# Nanobody design review: RutC family protein HI_1627

The target is the RutC family protein HI_1627 from Haemophilus influenzae.

Target sequence: MTIQRILPSARLSEVSIHNNLAYFAGQVPELTIEQNAYEQTKEVLGLIDKLLAKIGSNKSNILTAQIFLADMKDYAQLNQAWDEWVDHVSPPSRATVEAKLADPHWKVEIVIIATC

Starting nanobody, numbered sequentially along the chain: QVQLVESGGGLVQAGGSLRLSCAASGFTVSKNNNAWYRQAPGKQRELVAAISKEGNTYYADFVKGRFTISRGNAKNTVYLQMNSLSVEDTAVYYCATYYRLETGNRKIYWGQGTQVTVSS

Computed backbone of the complex, before any changes:
Amino acid sequence: MTIQRILPSARLSEVSIHNNLAYFAGQVPELTIEQNAYEQTKEVLGLIDKLLAKIGSNKSNILTAQIFLADMKDYAQLNQAWDEWVDHVSPPSRATVEAKLADPHWKVEIVIIATC
Amino acid sequence: QVQLVESGGGLVQAGGSLRLSCAASGFTVSKNNNAWYRQAPGKQRELVAAISKEGNTYYADFVKGRFTISRGNAKNTVYLQMNSLSVEDTAVYYCATYYRLETGNRKIYWGQGTQVTVSS
């Protein structure tokens, strides 16, 4: 089985697919960089939905989500956006940790693995 | 020089519509992320809508479904179509672009703003 690359660039692929498993590049905000963690999380989850749709999958097929917060004080705002978005019947496994992100404007980064 | 000039504001009755325009110079709108913000008296400036260079859009919860952000590439212009306006939409509306400096840092460039006033 070959690895399928979705939206490849010189440095990374947005999604890599092998054996019906889709591995996503970390998703970060691009439009809400001046907004709080609630707005940034909403944008990131929207980007994830668009990538899932592009590979014929959806949020119910997410296996795991690794969430990185620039500041753990934003945990409640993260969860507000998450709880509005998540499939409450089929929620993914999830871990949330604090990490210094590659851009100081980013308050959140989310990496998922999904079936497709 | 990056410059943004808003137009299309004014007085409108509640339930009405306005189309805001943001003419850009010194950069190409289709190659940058663009946004509309607003500020009502005594309130903080807040994001209304944004569009990425890839065409992805983001709308604040309070405006989703009523407003549409778009670009006119031939005119190098960013638009905000505002429908079903209410008194709570009264504010100065600012066009913004997210520009990456040669240092790798980002800077937001702002227009001067256009007043939108919604009467009941």
């Amino acid at each position: 089985m070959t690895i399928q690359r979705i939206l490849p660039s010189a440095r990374l692929s947005e999604v890599s697919i092998h054996n019906n498993l889709a591995y996503f590049a970390g998703q970060v905000p691009e439009l809400t960089i001046e907004q709080n963690a609630y707005e940034q999380t909403k944008e990131v989850l929207g980007l994830i939905d668009k990538l899932l749709a592009k590979i014929g999958s959806n949020k119910s097929n997410i296996l795991t989500a690794q969430i990185f917060l620039a500041d753990m004080k934003d945990y409640a705002q993260l969860n507000q956006a998450w709880d509005e978005w998540v499939d409450h019947v089929s929620p993914p496994s999830r871990a949330t940790v604090e990490a210094k992100l590659a851009d100081p404007h980013w308050k959140v980064e989310i990496v998922i693995i999904a079936t497709c | 020089q990056v410059q943004l000039v808003e137009s299309g504001g004014g007085l409108v009755q509640a339930g009405g519509s306005l189309r805001l325009s943001c003419a850009a110079s010194g950069f190409t709108v289709s190659k940058n992320n663009n946004a509309w913000y607003r500020q009502a008296p005594g309130k903080q400036r807040e994001l209304v809508a944004a569009i990425s260079k890839e065409g992805n859009t983001y709308y604040a919860d309070f405006v989703k479904g009523r407003f549409t952000i778009s670009r006119g590439n031939a005119k190098n212009t960013v638009y905000l179509q505002m429908n079903s306006l209410s008194v709570e939409d009264t504010a100065v509306y600012y066009c913004a672009t997210y520009y990456r400096l040669e240092t790798g840092n980002r800077k937001i460039y702002w227009g001067q703003g256009t007043q939108v006033t919604v009467s009941s």

All structures and binding changes described here are computed predictions, and none has been measured.

## Round 1: N105G/I108F

N105G/I108F leaves predicted binding about the same, so the starting design remains the parent sequence. In CDR3, Gly105 grazes target Ala102, Asp103 and Pro104, where asparagine had no steady partner. Binder position 108 moves from target Glu34 to Ile33, perhaps trading one contact for another of similar value.

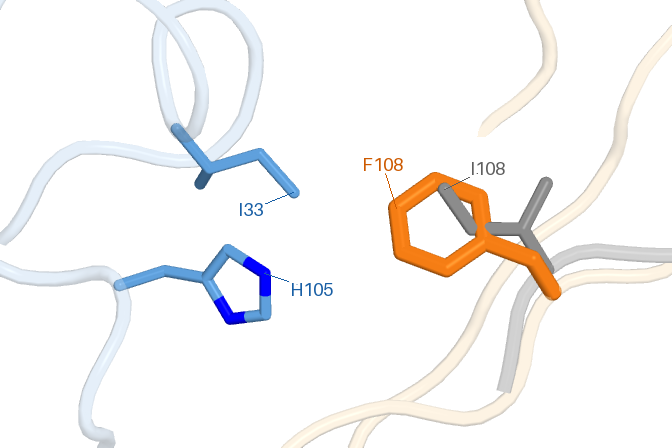
I108F near target Ile33 and His105, with the old binder overlaid on the new pose, the old side chain gray, the new one orange and target residues blue. In every panel, a dashed line is a polar contact in that particular model; a bond that most other predictions lack is treated as absent in the text.

## Round 2: Y58K/R106H

With Y58K/R106H, predicted affinity falls sharply. In the parent sequence, CDR2 Tyr58 lies against target Leu31, Thr32, Glu39, Lys42 and Glu43 and hydrogen-bonds to Glu39, while CDR3 Arg106 touches target Ile33 and forms a salt bridge with Asp103. The variant has no reliable pose, plausibly because both sets of contacts are disturbed.

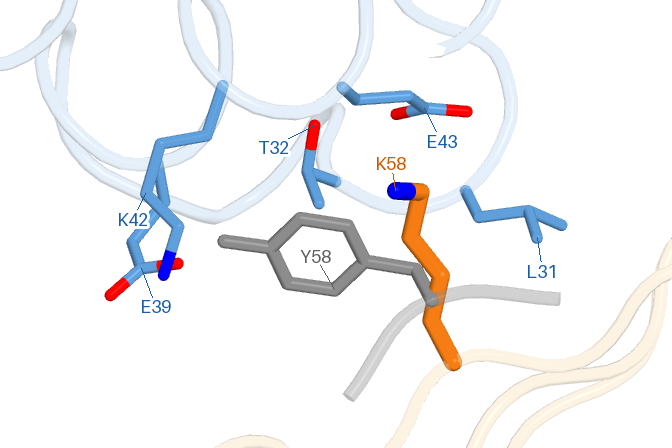
Y58K with target Leu31, Thr32, Glu39, Lys42 and Glu43.

## Round 3: I51M/I108H

I51M/I108H comes out behind in the prediction. CDR2 position 51 only skims target Leu31 before and after, and His108 adds a hydrogen bond to target Glu34. Binder Tyr58 loses its packing against the target helix at Glu39, Lys42 and Glu43, though that need not be the cause.

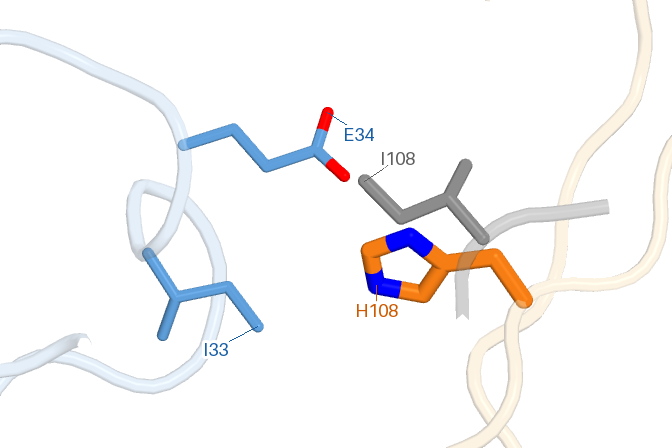
I108H beside target Ile33 and Glu34.

## Round 4: E54K/R106Y

Predicted binding is stronger with E54K/R106Y, which becomes the parent sequence. In CDR2, Glu54 sat near the equally negative target Glu30, and Lys54 turns that repulsion into a salt bridge. Tyr106 stays on target Ile33 and replaces the salt bridge to Asp103 with a backbone hydrogen bond. Either substitution may drive the gain, which comes although binder Tyr58 loses the same packing as in round 3.

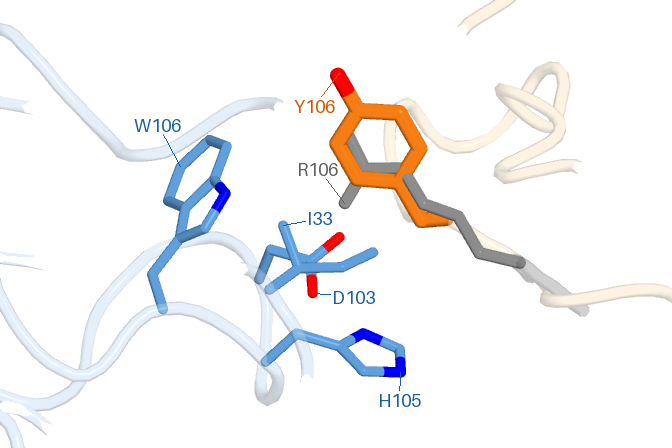
R106Y among target Ile33, Asp103, His105 and Trp106.

## Round 5: Y98M/I108S

Predicted affinity rises with Y98M/I108S, and both CDR3 substitutions carry forward. Tyr98 touched target Leu31 and Ile33 and hydrogen-bonded to the Leu31 backbone. Met98 instead covers target Ile33 and Glu34, which the small Ser108 largely vacates. Binder Tyr58 regains target Lys42 and Glu43, and binder Asn56 meets target Leu47, so the benefit may partly reflect better seating of CDR2.

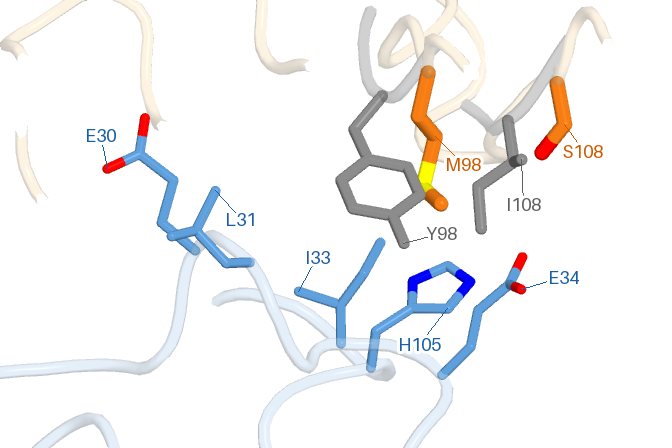
Y98M/I108S with target Leu31, Ile33 and Glu34.

## Round 6: K54E/Y58W

K54E/Y58W is expected to be a far weaker binder. Lys54 only brushes target Glu14 in the parent sequence, but Glu54 restores the repulsion with target Glu30. Trp58 keeps target Leu31, Thr32 and Glu39 while giving up Lys42, Glu43 and the hydrogen bond to Glu39. Both charge and ring shape could contribute.

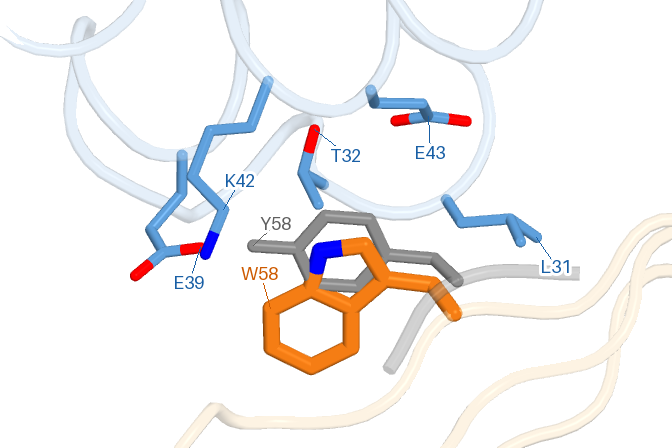
Y58W against target Leu31, Thr32, Glu39, Lys42 and Glu43.

## Round 7: N56T/Y58H

By the model, N56T/Y58H is much less likely to bind. The pair alters binder Asn56, which rests on target Leu47, and shrinks the ring that spans target Leu31 and the helix around Glu39. No dependable pose emerges, so the new contacts cannot be described.

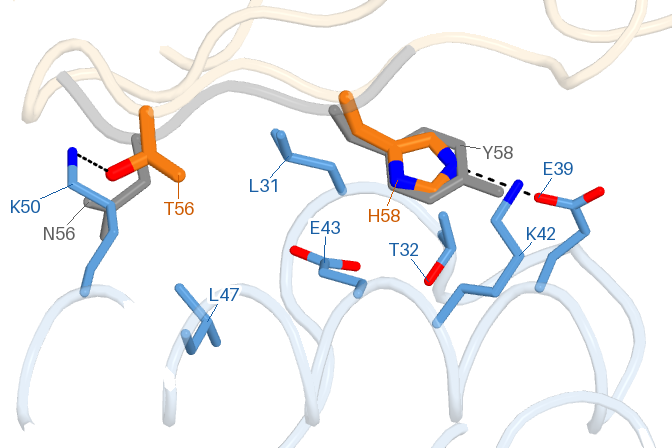
N56T/Y58H with target Leu31, Glu39, Lys42, Leu47 and Lys50.

## Round 8: M98F/R100K

M98F/R100K comes out slightly ahead in the prediction and becomes the parent sequence. Phe98 settles on target Leu31, whereas methionine lay on Ile33 and Glu34. In the same loop, Lys100 preserves arginine's salt bridge to target Asp103. An aromatic ring against leucine is a reasonable hydrophobic match, but the small gain belongs to the pair.

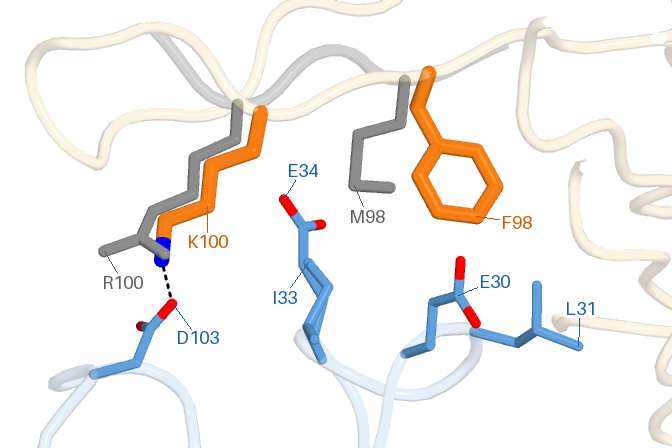
M98F/R100K near target Leu31, Ile33, Glu34 and Asp103.

## Round 9: K53N/K100N

Predicted binding is far weaker with K53N/K100N. Binder Lys53 lightly touched target Glu30 and binder Lys100 paired with target Asp103, but neither asparagine finds a lasting partner. Removing positive charge beside these acidic loops, especially the salt bridge, is the likely cost.

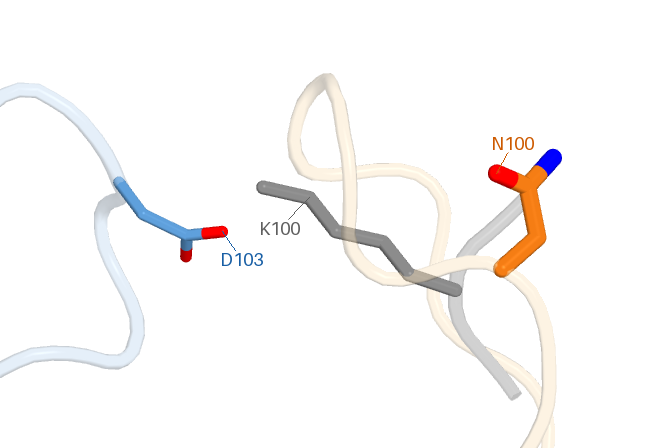
K100N and target Asp103.

## Round 10: G104S/Y106T

G104S/Y106T falls far behind in the prediction. In the parent CDR3, Gly104 skirts target His105 and Tyr106 lies across target Ile33 and His105. The variant cannot be placed with confidence. Threonine may be too short to cover that surface, and serine may restrict a loop shape that glycine allows.

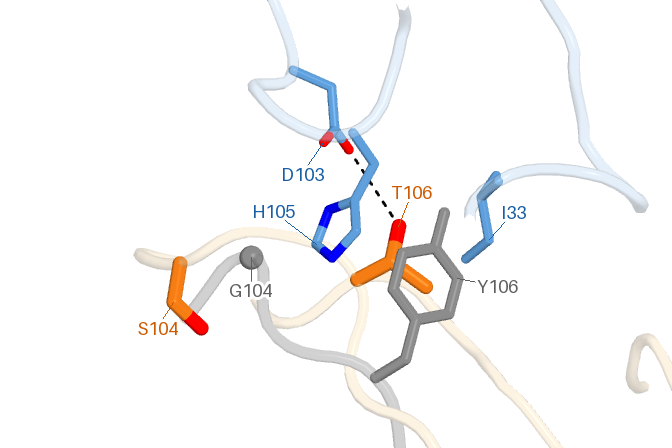
G104S/Y106T with target Ile33, Asp103 and His105.

## Round 11: Y59Q/Y106W

Predicted affinity falls with Y59Q/Y106W. CDR2 Gln59 retains the backbone hydrogen bond to target Lys42. Binder Trp106 covers target Ile33 and His105 as tyrosine did, and adds a hydrogen bond to His105. These contacts do not explain the decline.

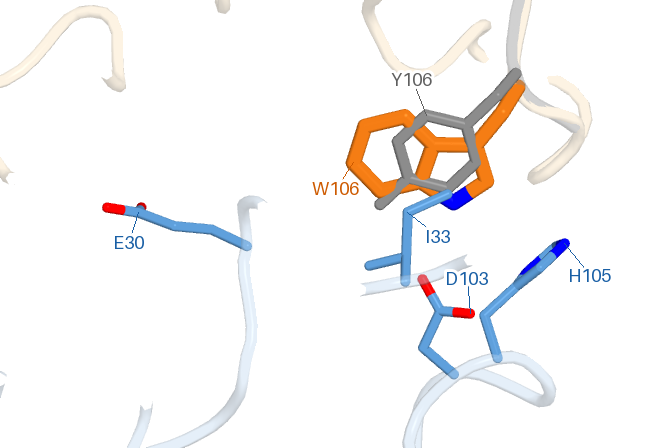
Y106W beside target Glu30, Ile33, Asp103 and His105.

## Round 12: Y58D/F98R

The model makes Y58D/F98R much less likely to bind. Both parent rings touch target Leu31, and their charged replacements yield no trustworthy pose. Charges probably suit this hydrophobic spot poorly, and binder Asp58 could also be repelled by target Glu39 and Glu43.

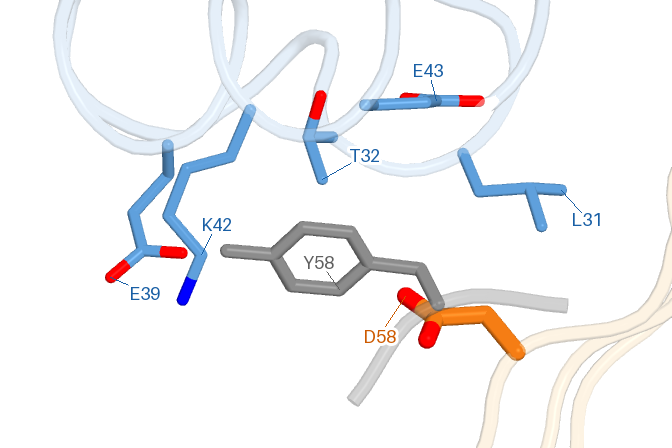
Y58D with target Leu31, Thr32, Glu39, Lys42 and Glu43.

## Round 13: N56W/Y59T

N56W/Y59T gives far weaker predicted binding. Trp56 reaches target Lys50 as well as Leu47, but Thr59 loses the backbone hydrogen bond to target Lys42, and binder Tyr58 comes off target Lys42 and Glu43. The larger side chain may gain its contact at the expense of neighboring CDR2 residues.

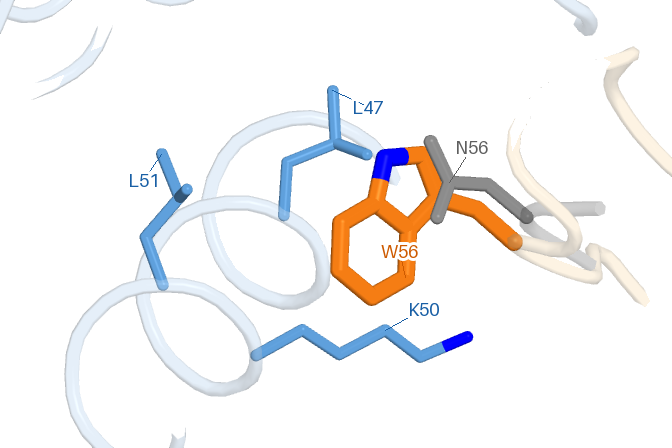
N56W near target Leu47, Lys50 and Leu51.

## Round 14: I51L/N56W

Predicted affinity drops steeply with I51L/N56W. Leu51, like isoleucine, hardly reaches target Leu31. Trp56 spreads from target Leu47 onto Leu31 and Gly46, while binder Tyr58 loses target Leu31 and binder Tyr59 loses its bond to target Lys42. Together with round 13, this suggests that tryptophan is too bulky here.

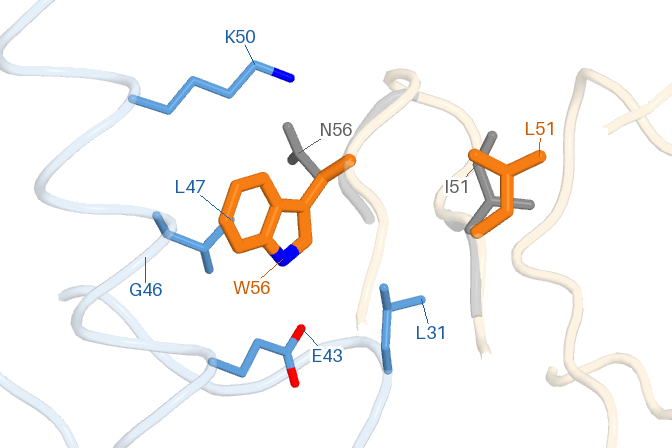
I51L/N56W with target Leu31, Gly46 and Leu47.

## Round 15: K53H/Y58H

K53H/Y58H is expected to bind much more weakly. His53 turns a glancing contact with target Glu30 into a hydrogen bond. His58 still hydrogen-bonds to target Glu39 but no longer packs against it or Leu31, suggesting that this bond cannot stand in for the full tyrosine ring.

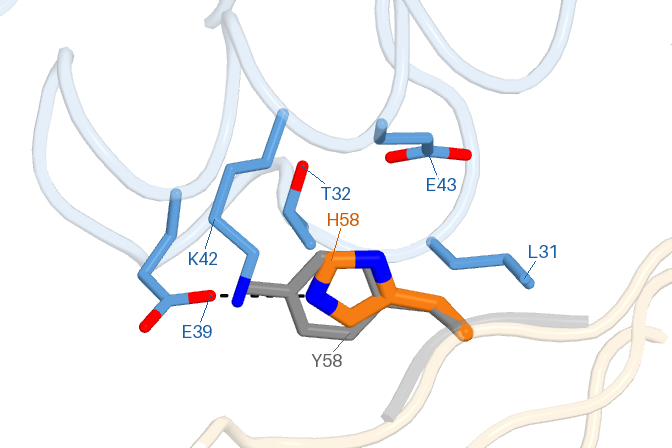
Y58H among target Leu31, Thr32, Glu39, Lys42 and Glu43.

## Round 16: I51Y/S52H

I51Y/S52H lands far behind in the prediction. Tyr51 has no steady target contact, and His52 hydrogen-bonds to target Glu30 where serine sat against Leu31. The pose shifts, and binder Tyr58 loses target Leu31 and Thr32. The added bulk in CDR2 may prevent a close approach.

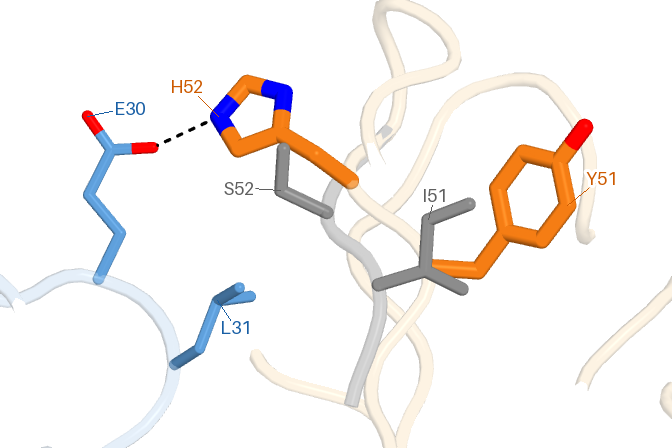
I51Y/S52H beside target Glu30 and Leu31.

## Round 17: T57V/Y58R

With T57V/Y58R, predicted binding is much weaker. Val57 loses threonine's faint contact with target Leu31. Arg58 forms a salt bridge with target Glu39, but leaves Leu31 and brings positive charge close to target Lys42. A helix bearing both charges may be better served by a neutral ring.

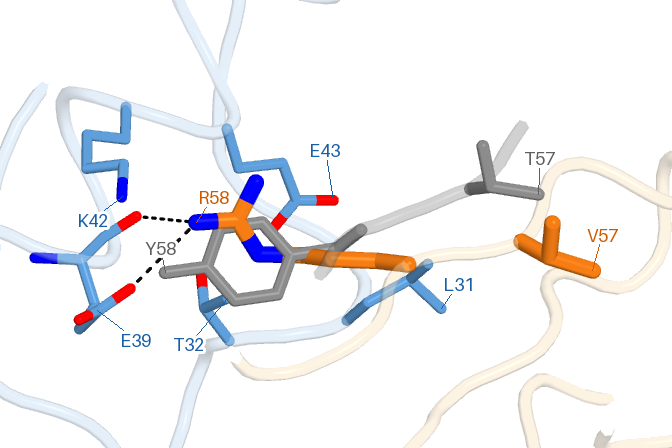
T57V/Y58R with target Leu31, Thr32, Glu39, Lys42 and Glu43.

## Round 18: S52Y/K54H

S52Y/K54H is far less likely to bind, according to the model. In the parent sequence, Ser52 fits against target Leu31 and Lys54 just reaches target Glu14. With no credible pose for the variant, crowding by tyrosine and the loss of positive charge remain only possible explanations.

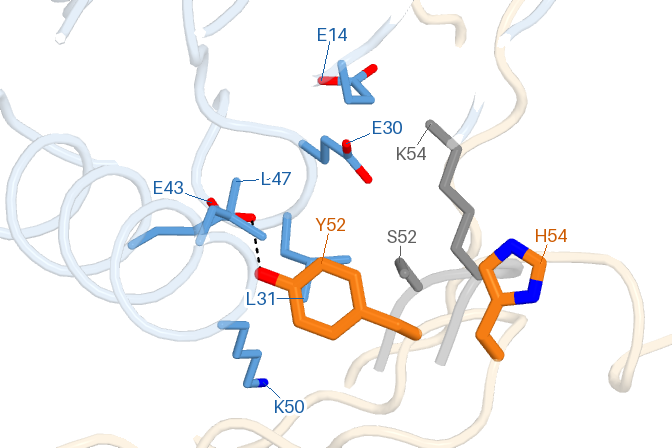
S52Y/K54H near target Glu14, Glu30 and Leu31.

## Round 19: S52D/K100R

Predicted affinity falls heavily with S52D/K100R. Arg100 keeps the salt bridge to target Asp103 and adds packing on it and on target Trp106. Asp52 stays against target Leu31, putting a carboxylate on a hydrophobic side chain. Since earlier parent sequences carried Arg100, Asp52 is the likelier cause.

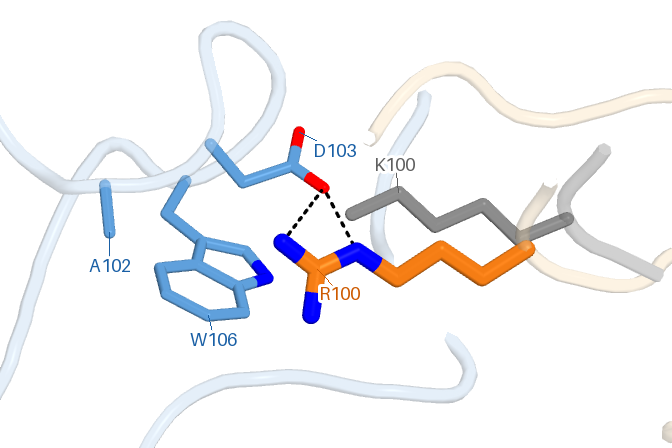
K100R with target Ala102, Asp103 and Trp106.

## The final design and what the target wants

The best design is the parent sequence from round 8. It differs from the start by E54K/Y98F/R100K/R106Y/I108S, and its predicted binding is far stronger.

Final sequence: QVQLVESGGGLVQAGGSLRLSCAASGFTVSKNNNAWYRQAPGKQRELVAAISKKGNTYYADFVKGRFTISRGNAKNTVYLQMNSLSVEDTAVYYCATFYKLETGNYKSYWGQGTQVTVSS

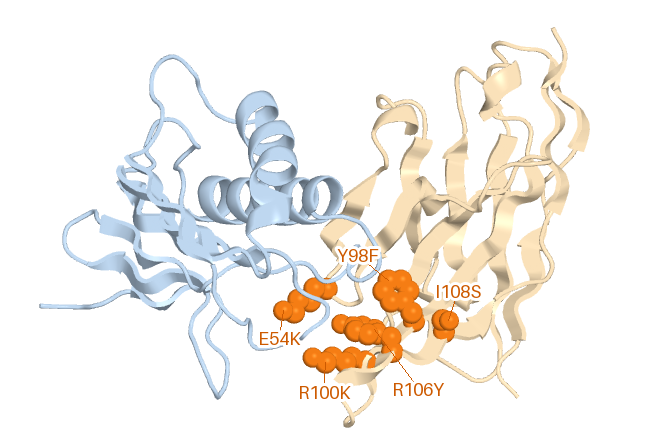
The final complex, with the target pale blue, the binder pale orange and side chains that differ from the start as orange spheres.

The predictions favor a binder that surrounds target Leu31 with uncharged side chains, here Asn33, Ala50, Ser52, Tyr58 and Phe98. Binder Tyr58 appears central because it also reaches the target helix at Glu39, Lys42 and Glu43. Every variant replacing it, whether with lysine, tryptophan, histidine, aspartate or arginine, comes out far behind in the prediction, although each carries a second substitution. The same helix is held by the binder's Tyr59 backbone at target Lys42, and by framework Asp61 at target Tyr38 and Lys42.

Around this core, the model prefers positive side chains facing acidic ones: lysine at binder position 54, near target Glu14 and Glu30, and lysine or arginine at 100, opposite target Asp103. It also favors tyrosine at binder position 106, across target Ile33 and His105, and a hydrophobic residue at 98 paired with a small serine at 108.

The predictions argue against bulk or negative charge at binder position 52, glutamate at 54, tryptophan at 56 and loss of the charge at 100, all inferred from paired substitutions. An added hydrogen bond or salt bridge often accompanies weaker predicted binding, so preserving the fit of CDR2 around target Leu31 and the adjoining helix looks like the first priority.